Side-chain changes in an antibody Fv against an excisionase-family protein

The target was an excisionase-family DNA-binding protein from Pelosinus propionicus, possibly a single domain of it: MPIKSPFLNVKETAEYLNIPLSRAAWAVGGIKFPAIQFGSHWRIHKEKLDEWVKENPAFLAELRAPLRGREQHGD

The starting antibody Fv was: VH: QVQLQESGAELVRPGASVKLSCKASGYTFTDYWMNWVKQRPGQGLEWIGNIFPGDGDINYNQKFKDKATLTVDKSSNTAYIQLSSPTSEDSAVYYCTRQSSRFDYWGQGTTLTVSA VL: DIQLTQSPALMSASPGEKVTMTCSASSSVEYMYWYQQKPRSSPKPWIYLTSKLASGVPARFSGSGSGTSYSLTISSMEAEDAATYYCQQRSNYTLTFGGGTKLELK

Numbering runs sequentially along each chain, and residues not marked heavy or light belong to the target. All structures and binding effects came from a computer model, not from experiments.

The site centred on the helix bearing Ser22 and Trp26. Heavy CDR-H2 lay by Ser22 and the loop around Arg70, light CDR-L3 rested on Trp26, and heavy CDR-H1 reached Ser40 and Trp42. Each mutant was compared with the template, the best design up to that point.

1. Heavy Asp57Tyr was paired with light Leu95Tyr. The aspartate had hydrogen-bonded to Ser22 and formed a salt bridge with Arg70, while the leucine lay against Trp26. The pair was predicted to be neutral, and the template stayed. Heavy Tyr57 leaned on Leu67, Arg70 and Gln72, and light Tyr95 still met Trp26, so new packing may have offset the lost polar bonds.

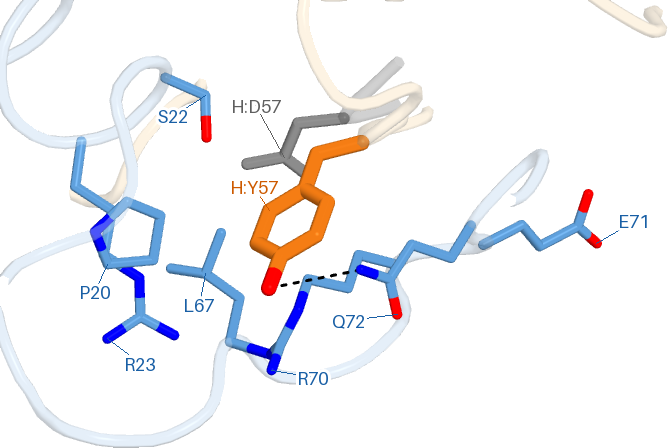
Heavy Asp57Tyr near target Ser22, Leu67 and Arg70, with the old side chain gray, the new one orange and the target blue. The close-ups each come from a single predicted structure, whose polar contacts are dashed; the text goes by what most predictions agree on, which may be fewer bonds.

2. Heavy Asp57Tyr came again, now with light Arg90Val, whose arginine had touched Trp26 and hydrogen-bonded to its backbone. This mutant ranked lower, and the model could not place it reliably. Since the tyrosine had been tolerated before, suspicion fell on the valine, which has no side-chain hydrogen-bond donor.

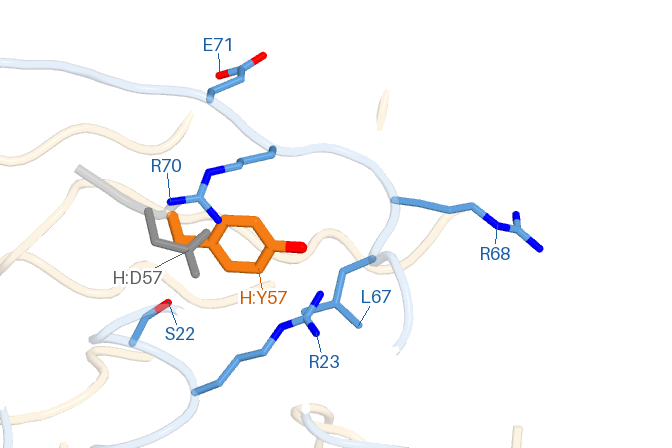
Heavy Asp57Tyr near target Ser22, Arg23 and Arg70.

3. Heavy Asn59Glu and light Glu30Val replaced two residues without lasting target contacts. The predicted effect was positive, and this became the template. In a shifted pose, heavy Glu59 formed a salt bridge with Arg68 and light Val30 nestled against Ile31 and Lys32, although heavy Asp57 lost Arg70. An acid facing arginine and a nonpolar group facing isoleucine could both have helped.

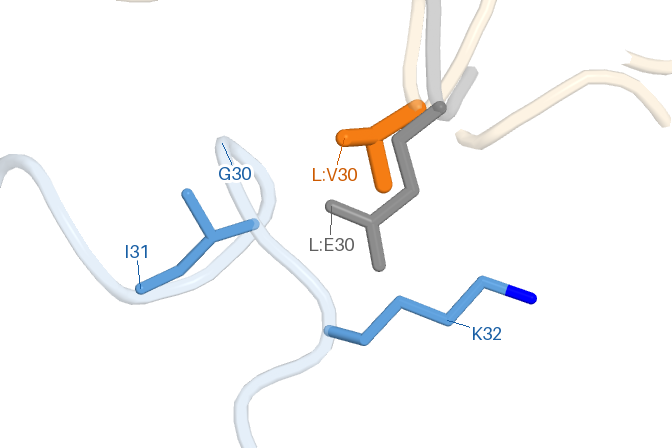
Light Glu30Val beside target Ile31 and Lys32.

4. Heavy Ile58Leu, heavy Arg102Thr and light Tyr33Phe altered, respectively, a contact with Gly69, a hydrogen bond to Gln37 and another to the Gly29 backbone. The ranking hardly moved, and the template stood. The leucine kept Gly69, but both hydrogen bonds vanished, suggesting that neither was essential at this stage.

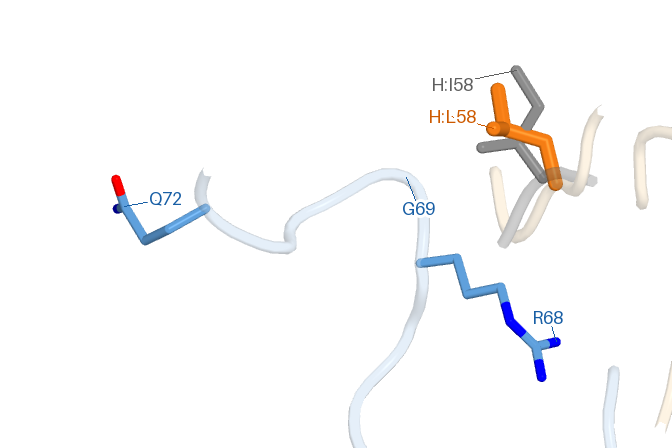
Heavy Ile58Leu near target Arg68 and Gly69.

5. Heavy Gly56Arg and heavy Ile58Gln changed CDR-H2 where the glycine had grazed Gly69 and the isoleucine had rested on it. The mutant ranked higher and took over as template. Heavy Arg56 bonded to the Gln72 backbone and paired with Asp75, while heavy Gln58 made a backbone-to-backbone hydrogen bond with Arg68. A better hold on the target's tail apparently outweighed some lost bonds to Ser22.

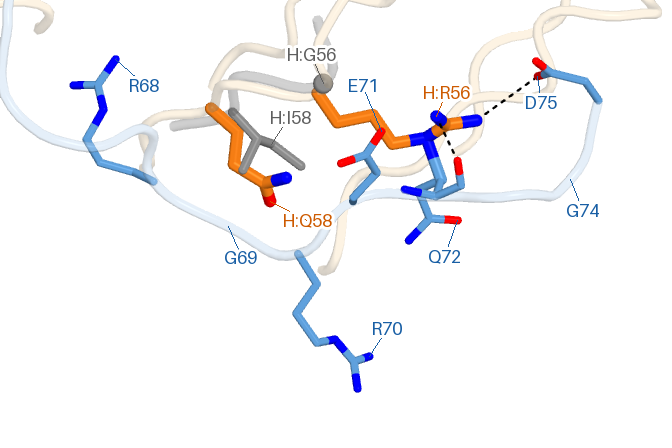
Heavy Ile58Gln and Gly56Arg along target Arg68, Gly69, Gln72 and Asp75.

6. Heavy Phe52Leu and light Tyr31Leu removed two rings, the first from against Leu21, Ser22 and Ala25, the second from against Gly29. A large predicted loss followed, with no dependable pose. Leucine may have been a poor stand-in for a flat aromatic face at either position.

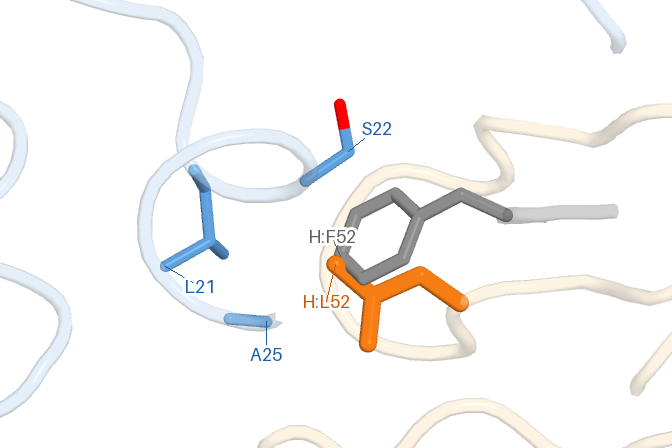
Heavy Phe52Leu beside target Leu21, Ser22 and Ala25.

7. Next came heavy Tyr32Asp, heavy Asp57Glu and light Asn92Ser. The tyrosine no longer had a steady partner, the aspartate now engaged Arg23, Leu67 and Arg68, and the asparagine brushed Trp26. The set was predicted to be beneficial and was carried forward. Heavy Glu57 hydrogen-bonded to Ser22 while keeping the Arg23 salt bridge, and light Ser91 gained a bond to the Gly30 backbone. The longer acid plausibly fitted better, though its contribution was not isolated.

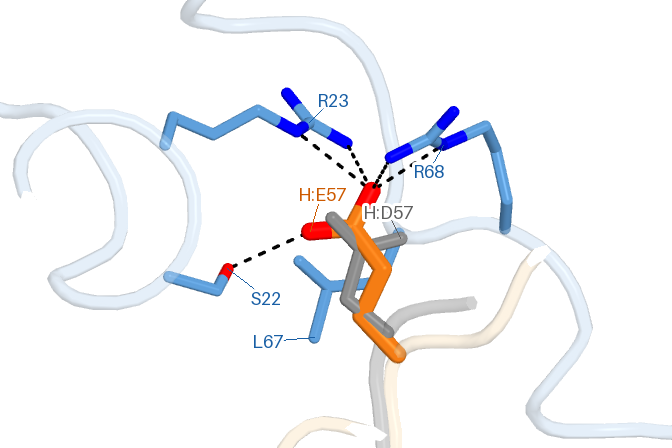
Heavy Asp57Glu among target Ser22, Arg23, Leu67 and Arg68.

8. Heavy Asp55Gly, heavy Phe103Leu and light Ser91Met were combined. The aspartate had held Ser22 and touched Leu67, the phenylalanine had met Ser40, and the serine had bonded to the Gly30 backbone. By the model, this mutant was far less likely to bind, and its placement was uncertain. Losing two polar side chains that served as anchors was a possible cause.

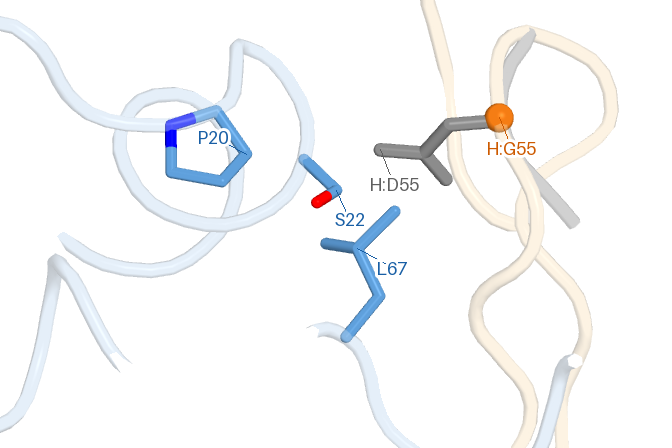
Heavy Asp55Gly near target Pro20, Ser22 and Leu67.

9. Heavy Phe52Ser and heavy Glu59Asp shortened the residues that covered Leu21 and Ser22 and paired with Arg68, respectively. The predicted effect was strongly negative. In a different pose, heavy Ser52 touched only Ser22, and heavy Asp59 turned to Arg70. Both nonpolar cover and the acid's reach may have mattered.

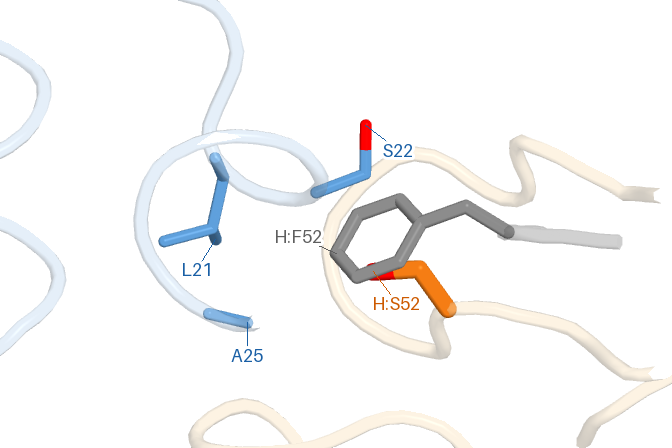
Heavy Phe52Ser beside target Leu21, Ser22 and Ala25.

10. Heavy Gln99Asn and heavy Arg102Ala in CDR-H3 joined light Tyr48Asn in the framework. The glutamine had no stable contact, the arginine skimmed Gln37 and Ser40, and the tyrosine skimmed Gln37. A predicted gain made this the template. Light Asn48 hydrogen-bonded to Gln37, and the backbones of heavy Ser100 and Ser101 bonded to Trp42 and Gln37. Trimming bulky side chains probably let CDR-H3 settle against the target's strands.

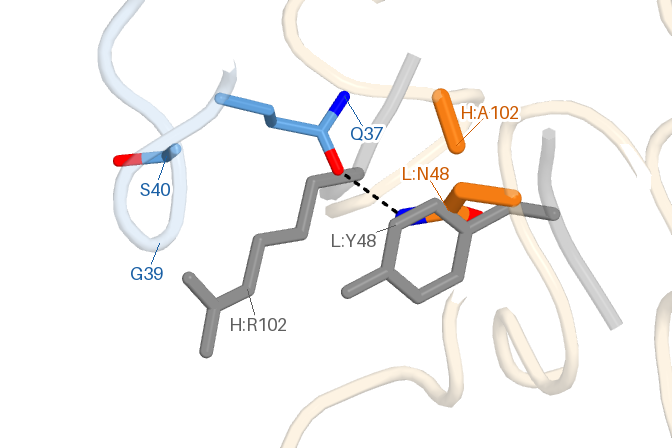
Heavy Arg102Ala and light Tyr48Asn near target Gln37 and Ser40.

11. In heavy Gly54Tyr, heavy Arg98Leu and light Lys52His, the glycine had no regular partner, the arginine grazed Ser40, and the lysine lay on Gln37. The mutant ranked much lower. None of the new residues held the target, and heavy Ser101 and light Leu49 also let go of Gln37, pointing to a loosened grip on that strand.

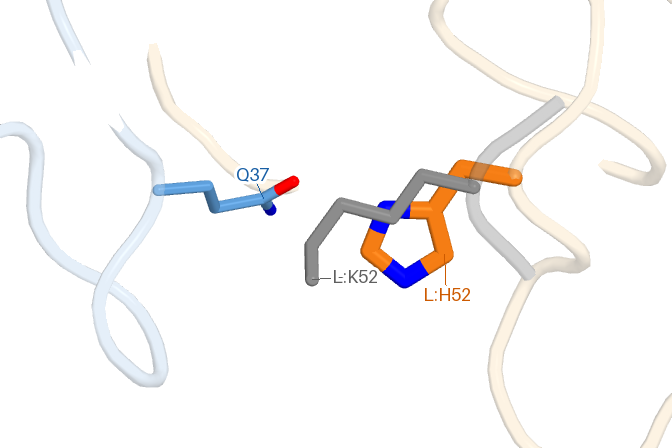
Light Lys52His beside target Gln37.

12. Heavy Gly54Tyr returned with light Tyr31Pro and light Tyr93Phe. Light Tyr31 had brushed Gly29, Ile31 and Lys32, while light Tyr93 had spanned Arg23, Trp26 and Arg68. These were predicted to be strongly deleterious. The pose shifted: heavy Tyr54 found Leu21 and light Pro31 met Ile31, but light Phe93 kept only Trp26. CDR-H2 also lost its hydrogen bonds to Arg68, which the new packing apparently could not replace.

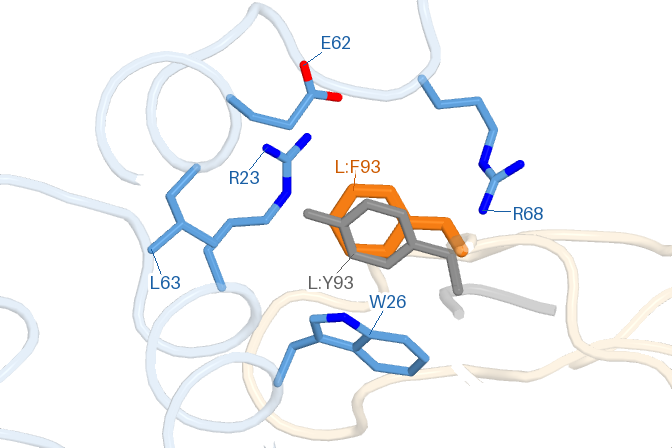
Light Tyr93Phe near target Arg23, Trp26 and Arg68.

13. Heavy Phe52Ser was joined by heavy Asp55Phe, changing the ring over Leu21 and the acid bonded to Ser22. The ranking fell steeply, and no trustworthy pose emerged. Each position had featured in earlier predicted losses, consistent with a need for the ring, the acid or both.

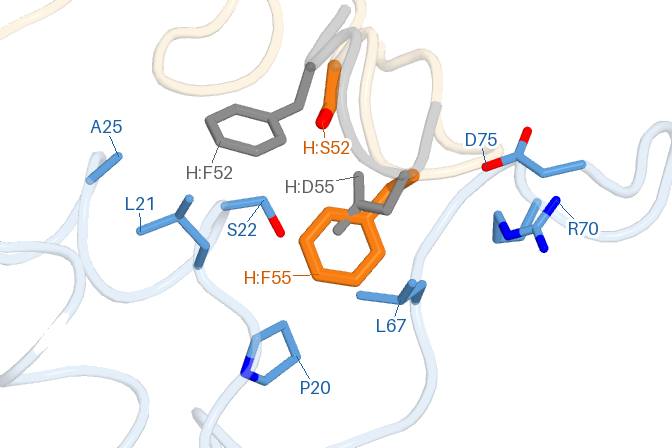
Heavy Asp55Phe and Phe52Ser around target Leu21, Ser22 and Leu67.

14. Heavy Arg56Gly and light Asn48Tyr restored starting residues, alongside light Arg90Lys. Heavy Arg56 by then only skimmed the tail, light Asn48 held Gln37, and light Arg90 bonded to the Ala25 and Trp26 backbone. The predicted effect was negative. Light Lys90 kept its own backbone bond to Trp26 but lacked arginine's side-chain bonds. Light Tyr48 merely touched Gln37, and CDR-H3 lost its backbone bonds to the strands, perhaps through crowding.

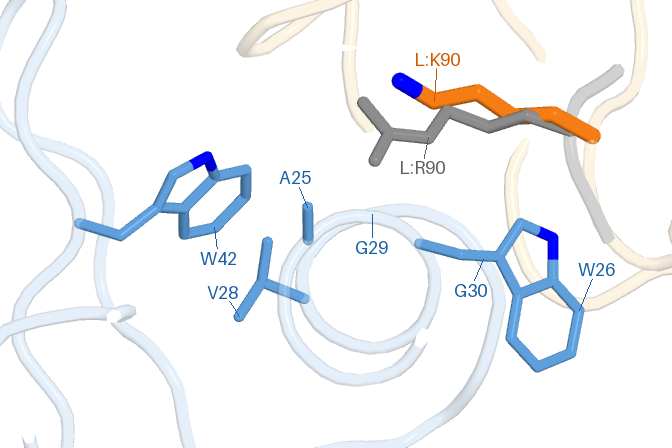
Light Arg90Lys near target Ala25, Trp26 and Gly29.

15. Heavy Thr30Ser, heavy Ser100Tyr and light Arg90Phe affected a faint Leu21 contact, bonds to Ser40 and Trp42, and the hold on Ala25 and Trp26. The model judged binding much less likely. Heavy Tyr100 spread over Ser40, His41 and Trp42, and light Phe90 over Trp26, Gly29 and Gly30. This extra packing seemingly could not repay the loss of arginine's hydrogen bonds and several Gln37 contacts.

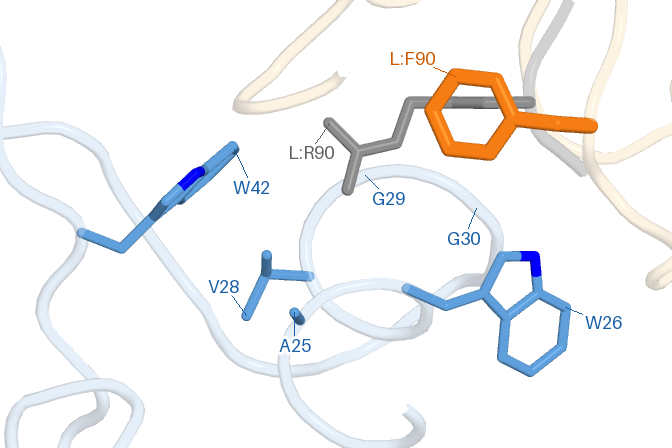
Light Arg90Phe near target Trp26, Gly29 and Gly30.

16. Light Tyr33Val and light Asn48Ser shortened side chains bonded to the Gly29 backbone and to Gln37. The result was a large predicted loss. Neither replacement kept a contact, and CDR-H3's backbone bonds to the strands disappeared. Mutant 4 had tolerated phenylalanine at light 33, so the missing ring or the missing asparagine seemed likelier causes than the hydroxyl.

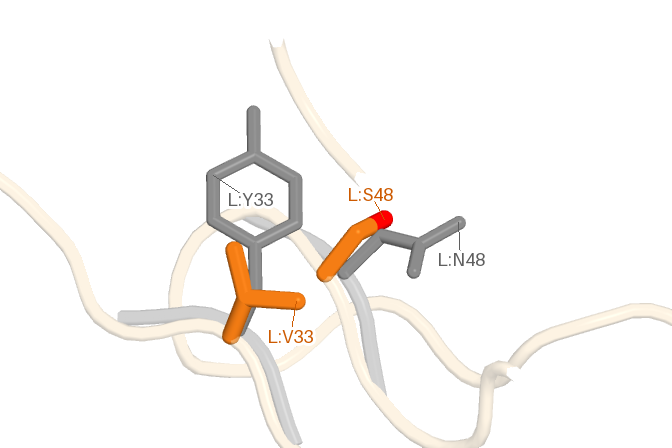
Light Tyr33Val and Asn48Ser, with no target residue close enough to be drawn.

17. Heavy Glu57Lys, light Tyr33Arg and light Leu49Ile were made together. The glutamate had bridged Arg23 and Arg68, the tyrosine had bonded to Gly29, and the leucine had lain on Gln37 and Trp42. This mutant ranked far lower. As the pose moved, heavy Lys57 went to Leu67 and Glu71, light Arg33 only grazed Gly29, and light Ile49 met Ile31. A positive charge between two arginines was probably unfavorable.

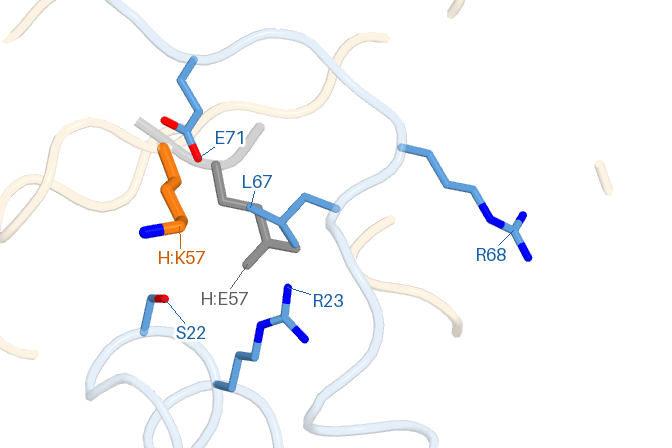
Heavy Glu57Lys near target Arg23, Arg68 and Glu71.

18. Light Tyr31Ser and light Arg90Glu replaced the ring skirting Gly29, Ile31 and Lys32 and the arginine bonded to Ala25 and Trp26. The prediction was strongly deleterious. Light Ser31 scarcely reached Ile31, light Glu90 simply lay on Trp26, and heavy Glu57 lost hold of Arg68. Glutamate cannot donate hydrogen bonds to backbone carbonyls as arginine does, which may explain part of the loss.

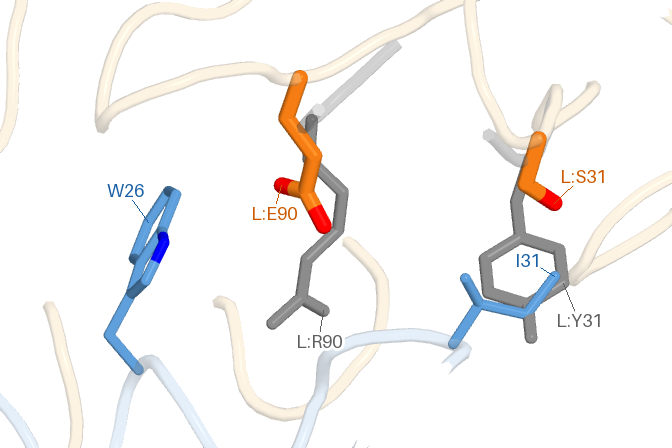
Light Arg90Glu and Tyr31Ser near target Trp26 and Ile31.

The best design was mutant 10, which also carried the substitutions of mutants 3, 5 and 7. It ranked far above the start, with a confidently predicted interface: VH: QVQLQESGAELVRPGASVKLSCKASGYTFTDDWMNWVKQRPGQGLEWIGNIFPGDREQEYNQKFKDKATLTVDKSSNTAYIQLSSPTSEDSAVYYCTRNSSAFDYWGQGTTLTVSA VL: DIQLTQSPALMSASPGEKVTMTCSASSSVVYMYWYQQKPRSSPKPWINLTSKLASGVPARFSGSGSGTSYSLTISSMEAEDAATYYCQQRSSYTLTFGGGTKLELK

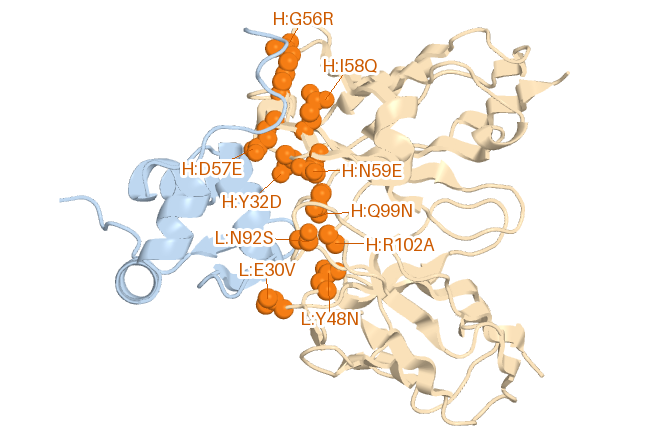
The final complex, with the target pale blue, the binder pale orange and side chains that differ from the start as orange spheres.

Because substitutions always came in groups, the lessons for single positions remained inferences. Around Leu21 and Ser22, the predictions favored aromatics at heavy 33 and 52 and aspartate at heavy 55. Facing Arg23 and Arg68, they favored glutamates at heavy 57 and 59, with the backbone of heavy Gln58 bonded to the tail.

From Ala25 to Lys32, the preferred partners were light Arg90 as a donor to the target's backbone, tyrosines at light 31, 33 and 93, a small polar residue at light 91 and nonpolar light Val30. At Gln37 and Trp42, the model favored light Asn48, Leu49 and Lys52 beside a CDR-H3 with small side chains. Its rankings argued against replacing light Arg90, stripping the ring from heavy 52, putting a positive charge at heavy 57 or crowding the strands.